# A minibinder against a ParB/Sulfiredoxin domain: the loop phenylalanine and its flanking helices

A phenylalanine on a loop, between helices rich in polar side chains, marks this site on a ParB/Sulfiredoxin domain-containing protein from Candidatus Kaiserbacteria. The structures are predictions, and every effect on binding is a computational judgment of the modelled interface, not a measurement.

Target, possibly one domain of the protein: MAEEIKPLRHAVPMRSIPGDTHTAEHRGLRIDVYRLIHLTQKIPESEIEIEDLQHQMGDFCWTDEHGPITPEFVVHICQEIGYEKASTKYPSLAQHIDKIKNSDLSFPIILYKENIIDGMHRLAKAAIENHTRVKARVLDEIPEDALLPQEKKS

Starting binder, 86 residues: NFIKELKKQLEVIRQNPDALKEVLAIIDQYPAEAVDDPEAKAKAYEAFKKHLGEENAEKVSKYVWRRLFNANKAGISFEAFSAMFQ

Computed backbone of the complex, before any changes:
């Protein structure tokens, strides 16, 4: 008996917010995060130890005008001198700090297995404000209907 | 606290420039995509162990390896990266 590929494209209307895009990338897959959130709403929330996610906060996944930076660096600065002084002393980080400060921790972050797909600013906020755990939805698969076409530019 | 331990392990590497030099040479042998490559990790661990001993090699591998590799591939020197956490 051959194992069948489960279709992920059925029965859920996709609705984009006009002019609003939120894209994540994971191992070559491009993901529409708003679509992903919609398609995974029924997955139960759980609590994940922030320490288990700390390695990913050390990845150079953010950028400022000076080049690549890590969420962990921004967390460190905000832990040391607070949001306001951090924004003043490091103006190039102010946009990220503002997103962190204004994040809403009542919304779960999204993990694909162990990898953060969405919610790095929320995770950073939880770390800065001395939480030990963060609310998450842990996915076993990415719904095909959340995937975007591959985009290759020369 | 993870960042506190990271700062400690960055100092261990700072005090051991021969370990750093050997590990940077290993990193140069691999493309940016190879941070999780078991061969790269094993070579780095053995280099850390040779210079730092087993206990320090395990801690440095846990807290620093991924960051050192990725910083190097992003063109960020160890000195610049470690200064971010001083």
């Amino acid at each position: 008996m051959a194992e069948e590929i489960k279709p992920l494209r059925h029965a859920v209307p996709m609705r984009s917010i006009p002019g609003d895009t939120h894209t994540a990338e994971h191992r070559g897959l491009r993901i529409d995060v708003y679509r992903l959130i919609h398609l995974t709403q029924k997955i139960p929330e759980s609590e994940i130890e922030i320490e288990d996610l700390q390695h990913q906060m050390g990845d150079f996944c953010w950028t400022d005008e000076h080049g690549p930076i890590t969420p962990e660096f921004v967390v460190h600065i905000c832990q040391e001198i607070g949001y306001e002084k951090a924004s003043t002393k490091y103006p190039s980080l102010a946009q990220h700090i503002d997103k962190i400060k204004n994040s809403d921790l009542s919304f779960p972050i999204i993990l694909y297995k162990e990898n953060i797909i969405d919610g790095m600013h929320r995770l950073a906020k939880a770390a800065i404000e001395n939480h030990t755990r963060v609310k998450a939805r842990v996915l076993d698969e990415i719904p095909e209907d959340a995937l975007l076409p591959q985009e290759k530019k020369s | 606290n993870f960042i506190k331990e990271l700062k400690k392990q960055l100092e261990v590497i700072r005090q051991n420039p021969d370990a750093l030099k050997e590990v940077l040479a290993i990193i140069d042998q691999y493309p940016a995509e190879a941070v999780d490559d078991p061969e790269a990790k094993a070579k780095a661990y053995e280099a850390f162990k040779k210079h730092l001993g087993e206990e320090n090699a395990e801690k440095v591998s846990k807290y620093v390896w991924r960051r050192l590799f990725n910083a190097n591939k992003a063109g960020i020197s160890f000195e610049a990266f470690s200064a971010m956490f001083q």

That phenylalanine is the target's F60, and the binder covers it with N70, A71, I76 and F81. Beside it, binder arginines R66 and R67 pair with the target's D59 and E72. Each trial makes substitutions in the incumbent, the best binder so far, and is compared with it.

## The Q54 helix and the F73 patch

Trial 1 is F2L+K62R. F2, in the binder's first helix, rests on the target's Q54, while K62, in the fourth, grazes H55. The variant is predicted to bind more weakly and is dropped. It has no reliable placement on the target; leucine may cover Q54 less well than a ring does, but K62R could also be responsible.

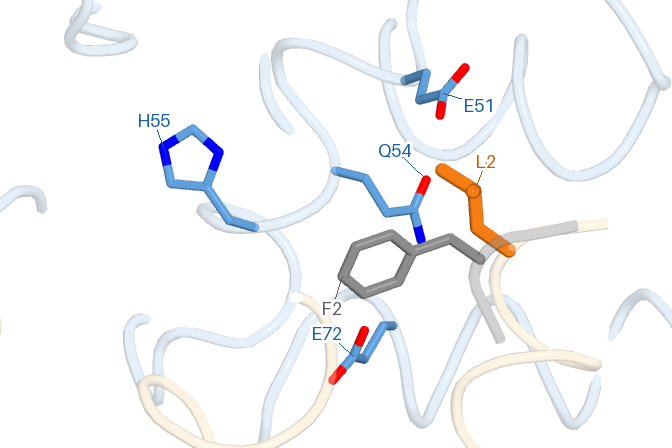
F2L beside target E51, Q54, H55 and E72, with the old side chain gray, the new one orange and target residues blue. Dashes in these pictures mark polar contacts in a single prediction; the text counts only contacts that most of the models share.

Trial 2, L24N+M84L, changes a second-helix leucine with no steady target contact and a fifth-helix methionine lying against the target's F73. Computed binding goes down sharply, with no dependable pose. Asparagine might disturb the binder's own packing, or branched leucine might fit F73 less well than flexible methionine.

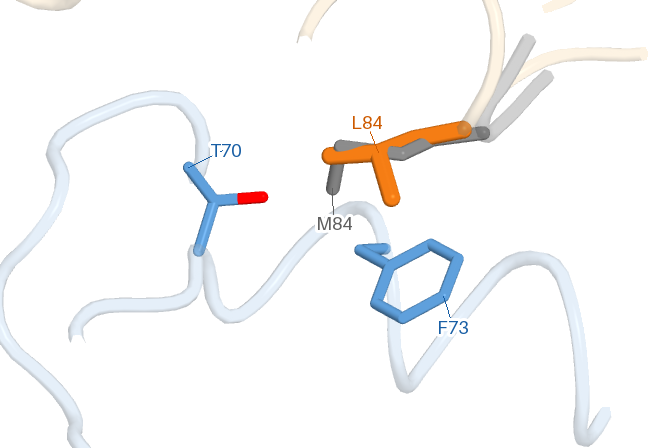
M84L near target T70 and F73.

Trial 3 is Y63H+S82R, in the fourth and fifth helices, where neither old residue holds a steady contact. Predicted binding is much stronger, and this becomes the incumbent. H63 only brushes the target's E51 and Q54, and R82 finds no regular partner. Elsewhere, binder F2 reaches M57 and R67 adds a hydrogen bond to Q54. The binder may be seated better, though the contacts do not reveal which substitution helps.

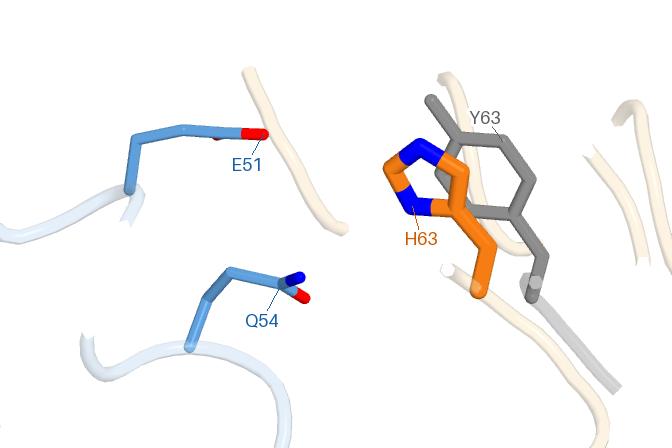
Y63H beside target E51 and Q54.

## Around E72, F60 and H76

Trial 4 combines F2L+R67H+F85H. F2 lies on the target's Q54 and M57; R67 hydrogen-bonds to Q54, including its backbone, and forms a salt bridge with E72; F85, in the fifth helix, covers E72, F73 and H76. The combination is predicted to be very harmful. The pose becomes uncertain, plausibly in part because histidine has neither arginine's reach nor its dependable charge.

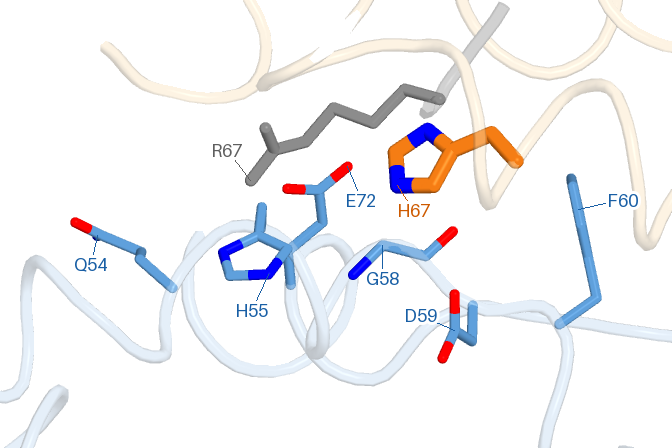
R67H amid target Q54, H55, G58, D59, F60 and E72.

Trial 5 is A40L+H63Y+F81L. A40, in the third helix, has no steady partner, H63 skims the target's E51 and Q54, and F81, in the fifth helix, sits against F60. Predicted binding is far weaker, and no convincing complex emerges. Losing the aromatic pairing with F60 is one possible cause among these changes.

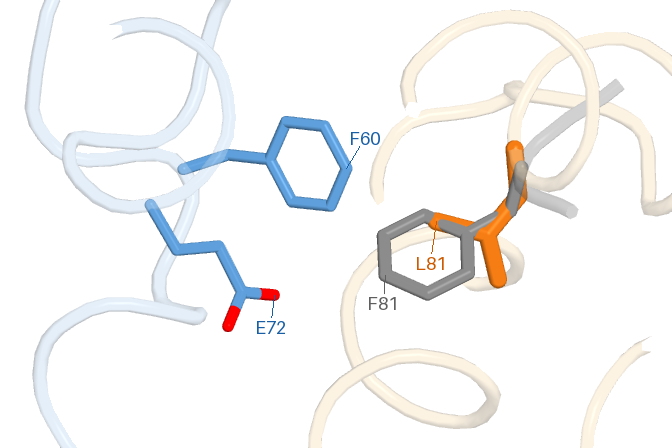
F81L with target F60 and E72.

In trial 6, K7N+I76M+F85Y, the old first-helix lysine lightly touches the target's H76 and E80, the loop isoleucine leans on F60, and F85 covers E72, F73 and H76. Computed binding falls steeply. With no trustworthy pose, I can only suggest that a reshaped contact with F60, or a hydroxyl added to the ring at 85, is poorly accommodated.

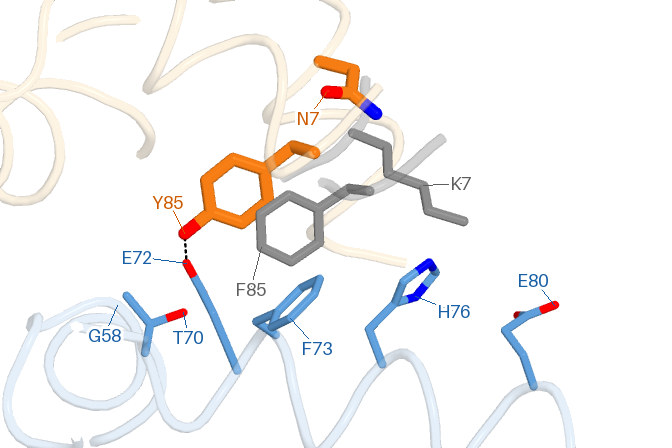
F85Y and K7N with target G58, T70, E72, F73, H76 and E80.

## The M57 surface and the D59 loop

Trial 7 is F2W+N72R. F2 contacts the target's Q54 and M57, while binder N72, in the fourth helix, has no steady partner. The variant is predicted to bind more tightly and takes over as incumbent. W2 keeps the old contacts, extends to I50, A127 and E72, and hydrogen-bonds to E72. An indole offers both a broad nonpolar face and an NH donor, which suits this mixed surface. R72 remains unengaged, so tryptophan is the likelier contributor, though it is not tested alone.

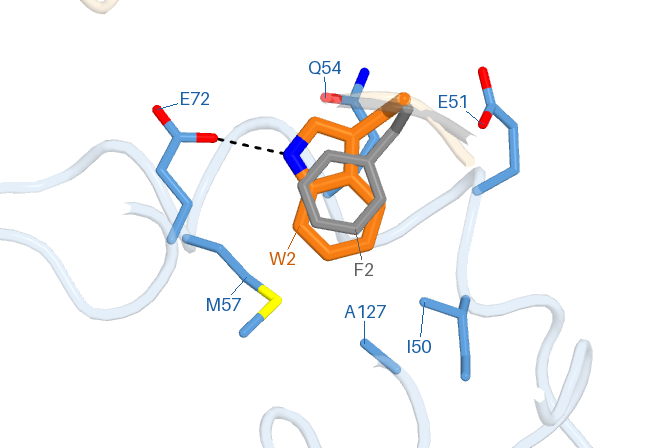
F2W among target I50, E51, Q54, M57, E72 and A127.

Trial 8 is N70M+M84V. In the incumbent, fourth-helix N70 hydrogen-bonds to the target's D59 and lies against F60, and M84 meets F73. Predicted binding is much weaker. M70 touches D59 and F60 without the hydrogen bond, and V84 still reaches F73, but binder W2 loses its packing against E72 and F85 leaves F73. Placing a nonpolar group beside a carboxylate probably costs something, and the shorter valine may shift the neighboring contacts.

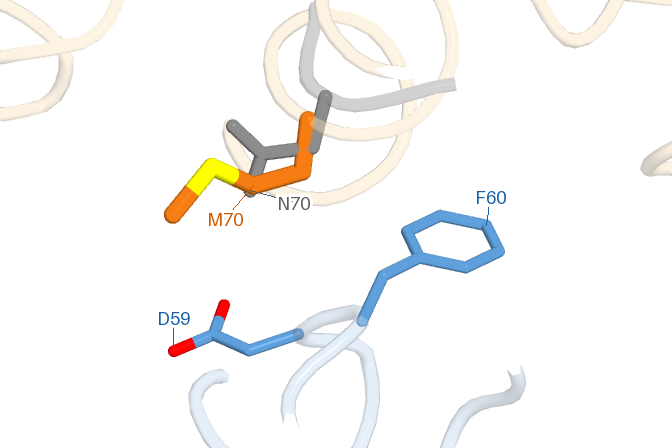
N70M against target D59 and F60.

Trial 9, W2S+N70H, replaces the indole spanning the target's I50, Q54, M57, E72 and A127, along with the amide bonded to D59. Computed binding drops a long way, leaving the binder without a well-defined position. Serine cannot cover tryptophan's footprint, and histidine may not reproduce asparagine's hydrogen-bond geometry.

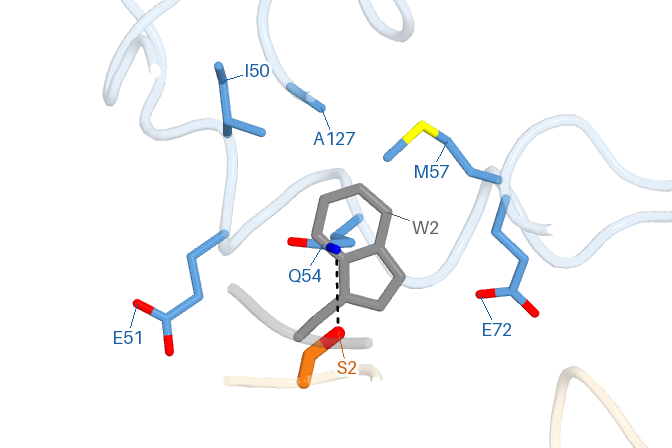
W2S with target I50, E51, Q54, M57, E72 and A127.

## The E72 helix and the neighboring acidic groups

Trial 10 is I3Y+A71S. First-helix I3 rests on the target's V75 and H76, and fourth-helix A71 on F60. The pair is predicted to be strongly harmful, and the placement is unreliable. Tyrosine may be too bulky for its spot, while serine brings a hydroxyl to a nonpolar contact.

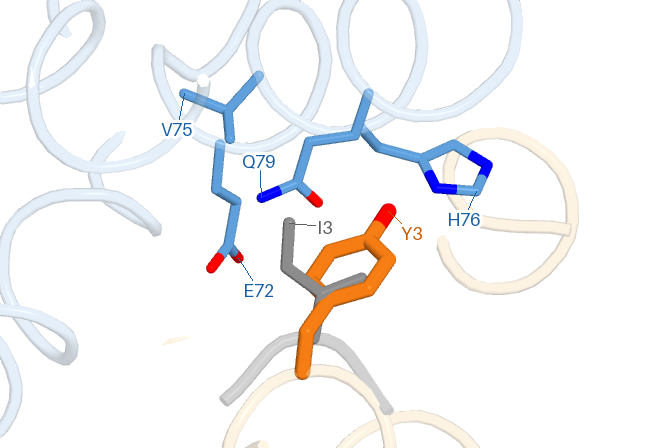
I3Y, laid onto the earlier design's pose, near target E72, V75, H76 and Q79.

Trial 11, W2L+R67F, changes the two binder residues that bridge the target's Q54 and E72, with R67 also lying over G58. The variant is predicted to bind far more weakly and yields no credible pose. Neither new side chain can donate a hydrogen bond or balance E72's charge, so hydrophobic bulk seems a poor replacement here.

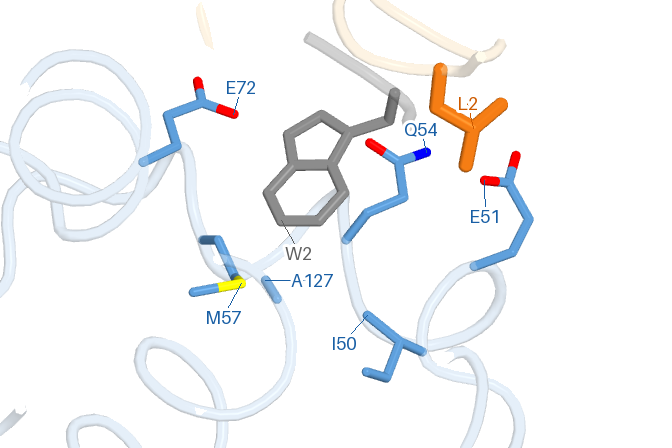
W2L, laid onto the earlier design's pose, with target I50, E51, Q54, M57, E72 and A127.

Trial 12 is L6D+R66L+R67M. First-helix L6 grazes the target's E72, R66 lies along H55 and pairs with D59, and R67 engages Q54, G58 and E72. Computed binding goes down heavily. No pose is dependable, but the electrostatics suggest a reason: both arginine salt bridges become impossible, and a new negative charge is placed near E72.

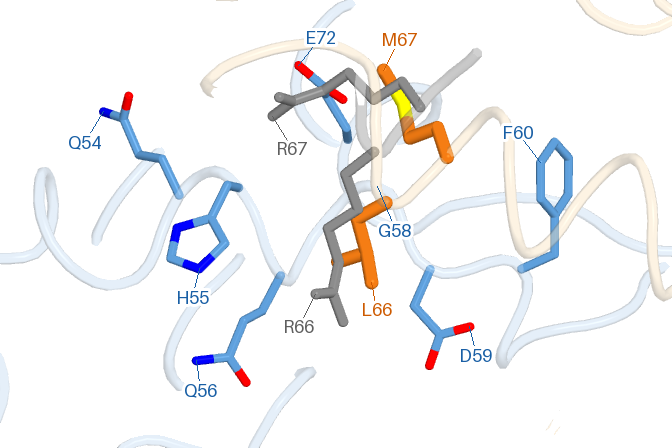
R67M and R66L with target Q54, H55, Q56, G58, D59, F60 and E72.

Trial 13, H63Y+F81L, revisits the light contact with the target's E51 and Q54 and the ring against F60, this time leaving binder A40 alone. Predicted binding is again much weaker, with an uncertain pose. A40L is therefore not needed for such a loss, although the remaining two substitutions are not separated.

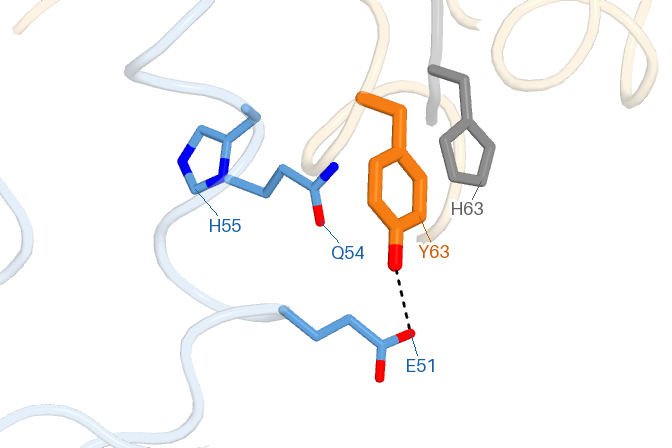
H63Y near target E51, Q54 and H55.

## The rim around H76, Q79 and E51

Trial 14 is I3M+N70F, altering the contact with the target's V75 and H76 and the one with D59 and F60. Computed binding declines markedly. M3 adds a contact with E72, and binder K7 gains a hydrogen bond to H76 and a salt bridge with E80. However, F70 meets D59 and F60 without hydrogen bonding, and W2 loses both I50 and its hydrogen bond to E72. The gains at the edge apparently cannot offset these losses.

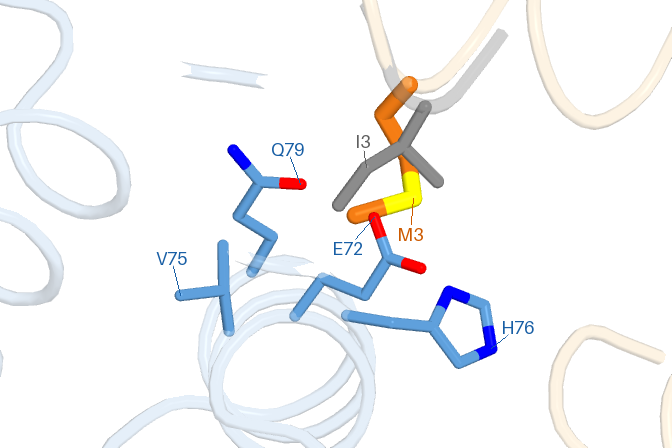
I3M beside target E72, V75, H76 and Q79.

Trial 15 is N1S+M84S. The binder's terminal N1 hydrogen-bonds to the target's Q79, and M84 lies on F73. The changes are predicted to be very harmful, and the binder finds no clear seat. Serine may be too short for either job, and it offers little nonpolar surface to F73.

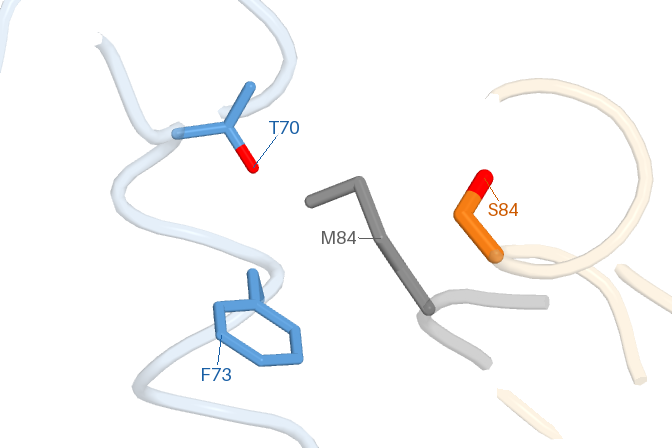
M84S, laid onto the earlier design's pose, near target T70 and F73.

Trial 16 is H63Y+A74E+F85L. H63 brushes the target's E51 and Q54, fourth-helix A74 has no steady contact, and F85 covers E72, F73 and H76. The variant is predicted to bind more tightly and becomes the incumbent. Y63 packs against E51 and Q54 and hydrogen-bonds to E51, while E74 reaches F60. L85 keeps only H76, adding a backbone hydrogen bond, and binder K62 gains a backbone hydrogen bond to Q54. These new interactions may outweigh the lost ring, but none can be credited alone. Tyrosine is evidently acceptable at 63 in this setting, which points suspicion toward F81L in trials 5 and 13.

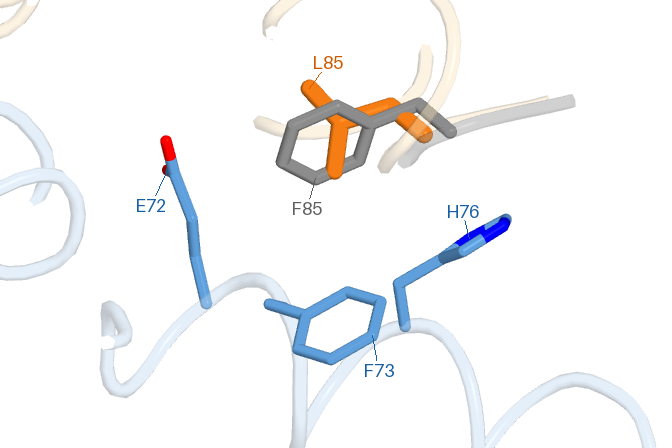
F85L with target E72, F73 and H76.

## What the site asks of a binder

The best design overall comes from trial 16 and is predicted to bind far more tightly than the start, with a confidently modelled interface. It carries F2W+N72R+A74E+S82R+F85L, with position 63 back to its original tyrosine.

Final binder: NWIKELKKQLEVIRQNPDALKEVLAIIDQYPAEAVDDPEAKAKAYEAFKKHLGEENAEKVSKYVWRRLFNARKEGISFEAFRAMLQ

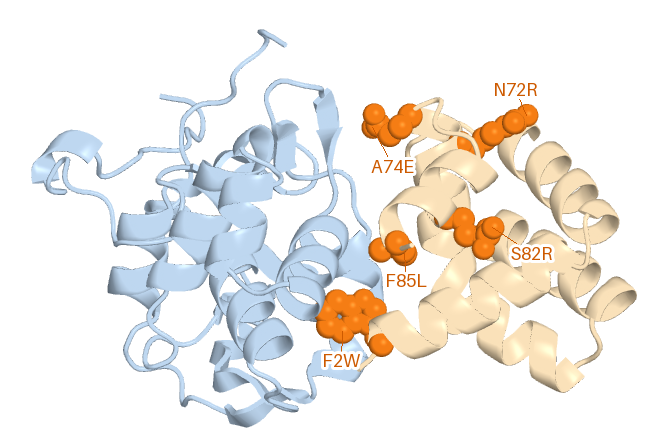
The whole final complex, with the target pale blue, the binder pale orange and side chains that differ from the start as orange spheres.

The predictions favor positive and hydrogen-bonding side chains along the target's acidic groups. Binder R66 pairs with D59, R67 with E72 and Q54, and N70 donates to D59. At the margins, K62 and Y63 engage the target's E51, and binder D36 pairs with R27.

They also favor closely fitted packing: tryptophan at binder position 2 across the target's I50, Q54, M57, E72 and A127; A71, I76 and aromatic F81 around F60, joined by E74; I3 on V75 and H76; and M84 on F73. Positions 63 and 85 allow some choice, depending on the accompanying changes.

Since substitutions always come in groups, the cautions are inferences. The predictions argue against shrinking positions 2 or 81, replacing M84 with a shorter side chain, removing the arginines at 66 and 67, or trading N70's hydrogen bond for hydrophobic bulk.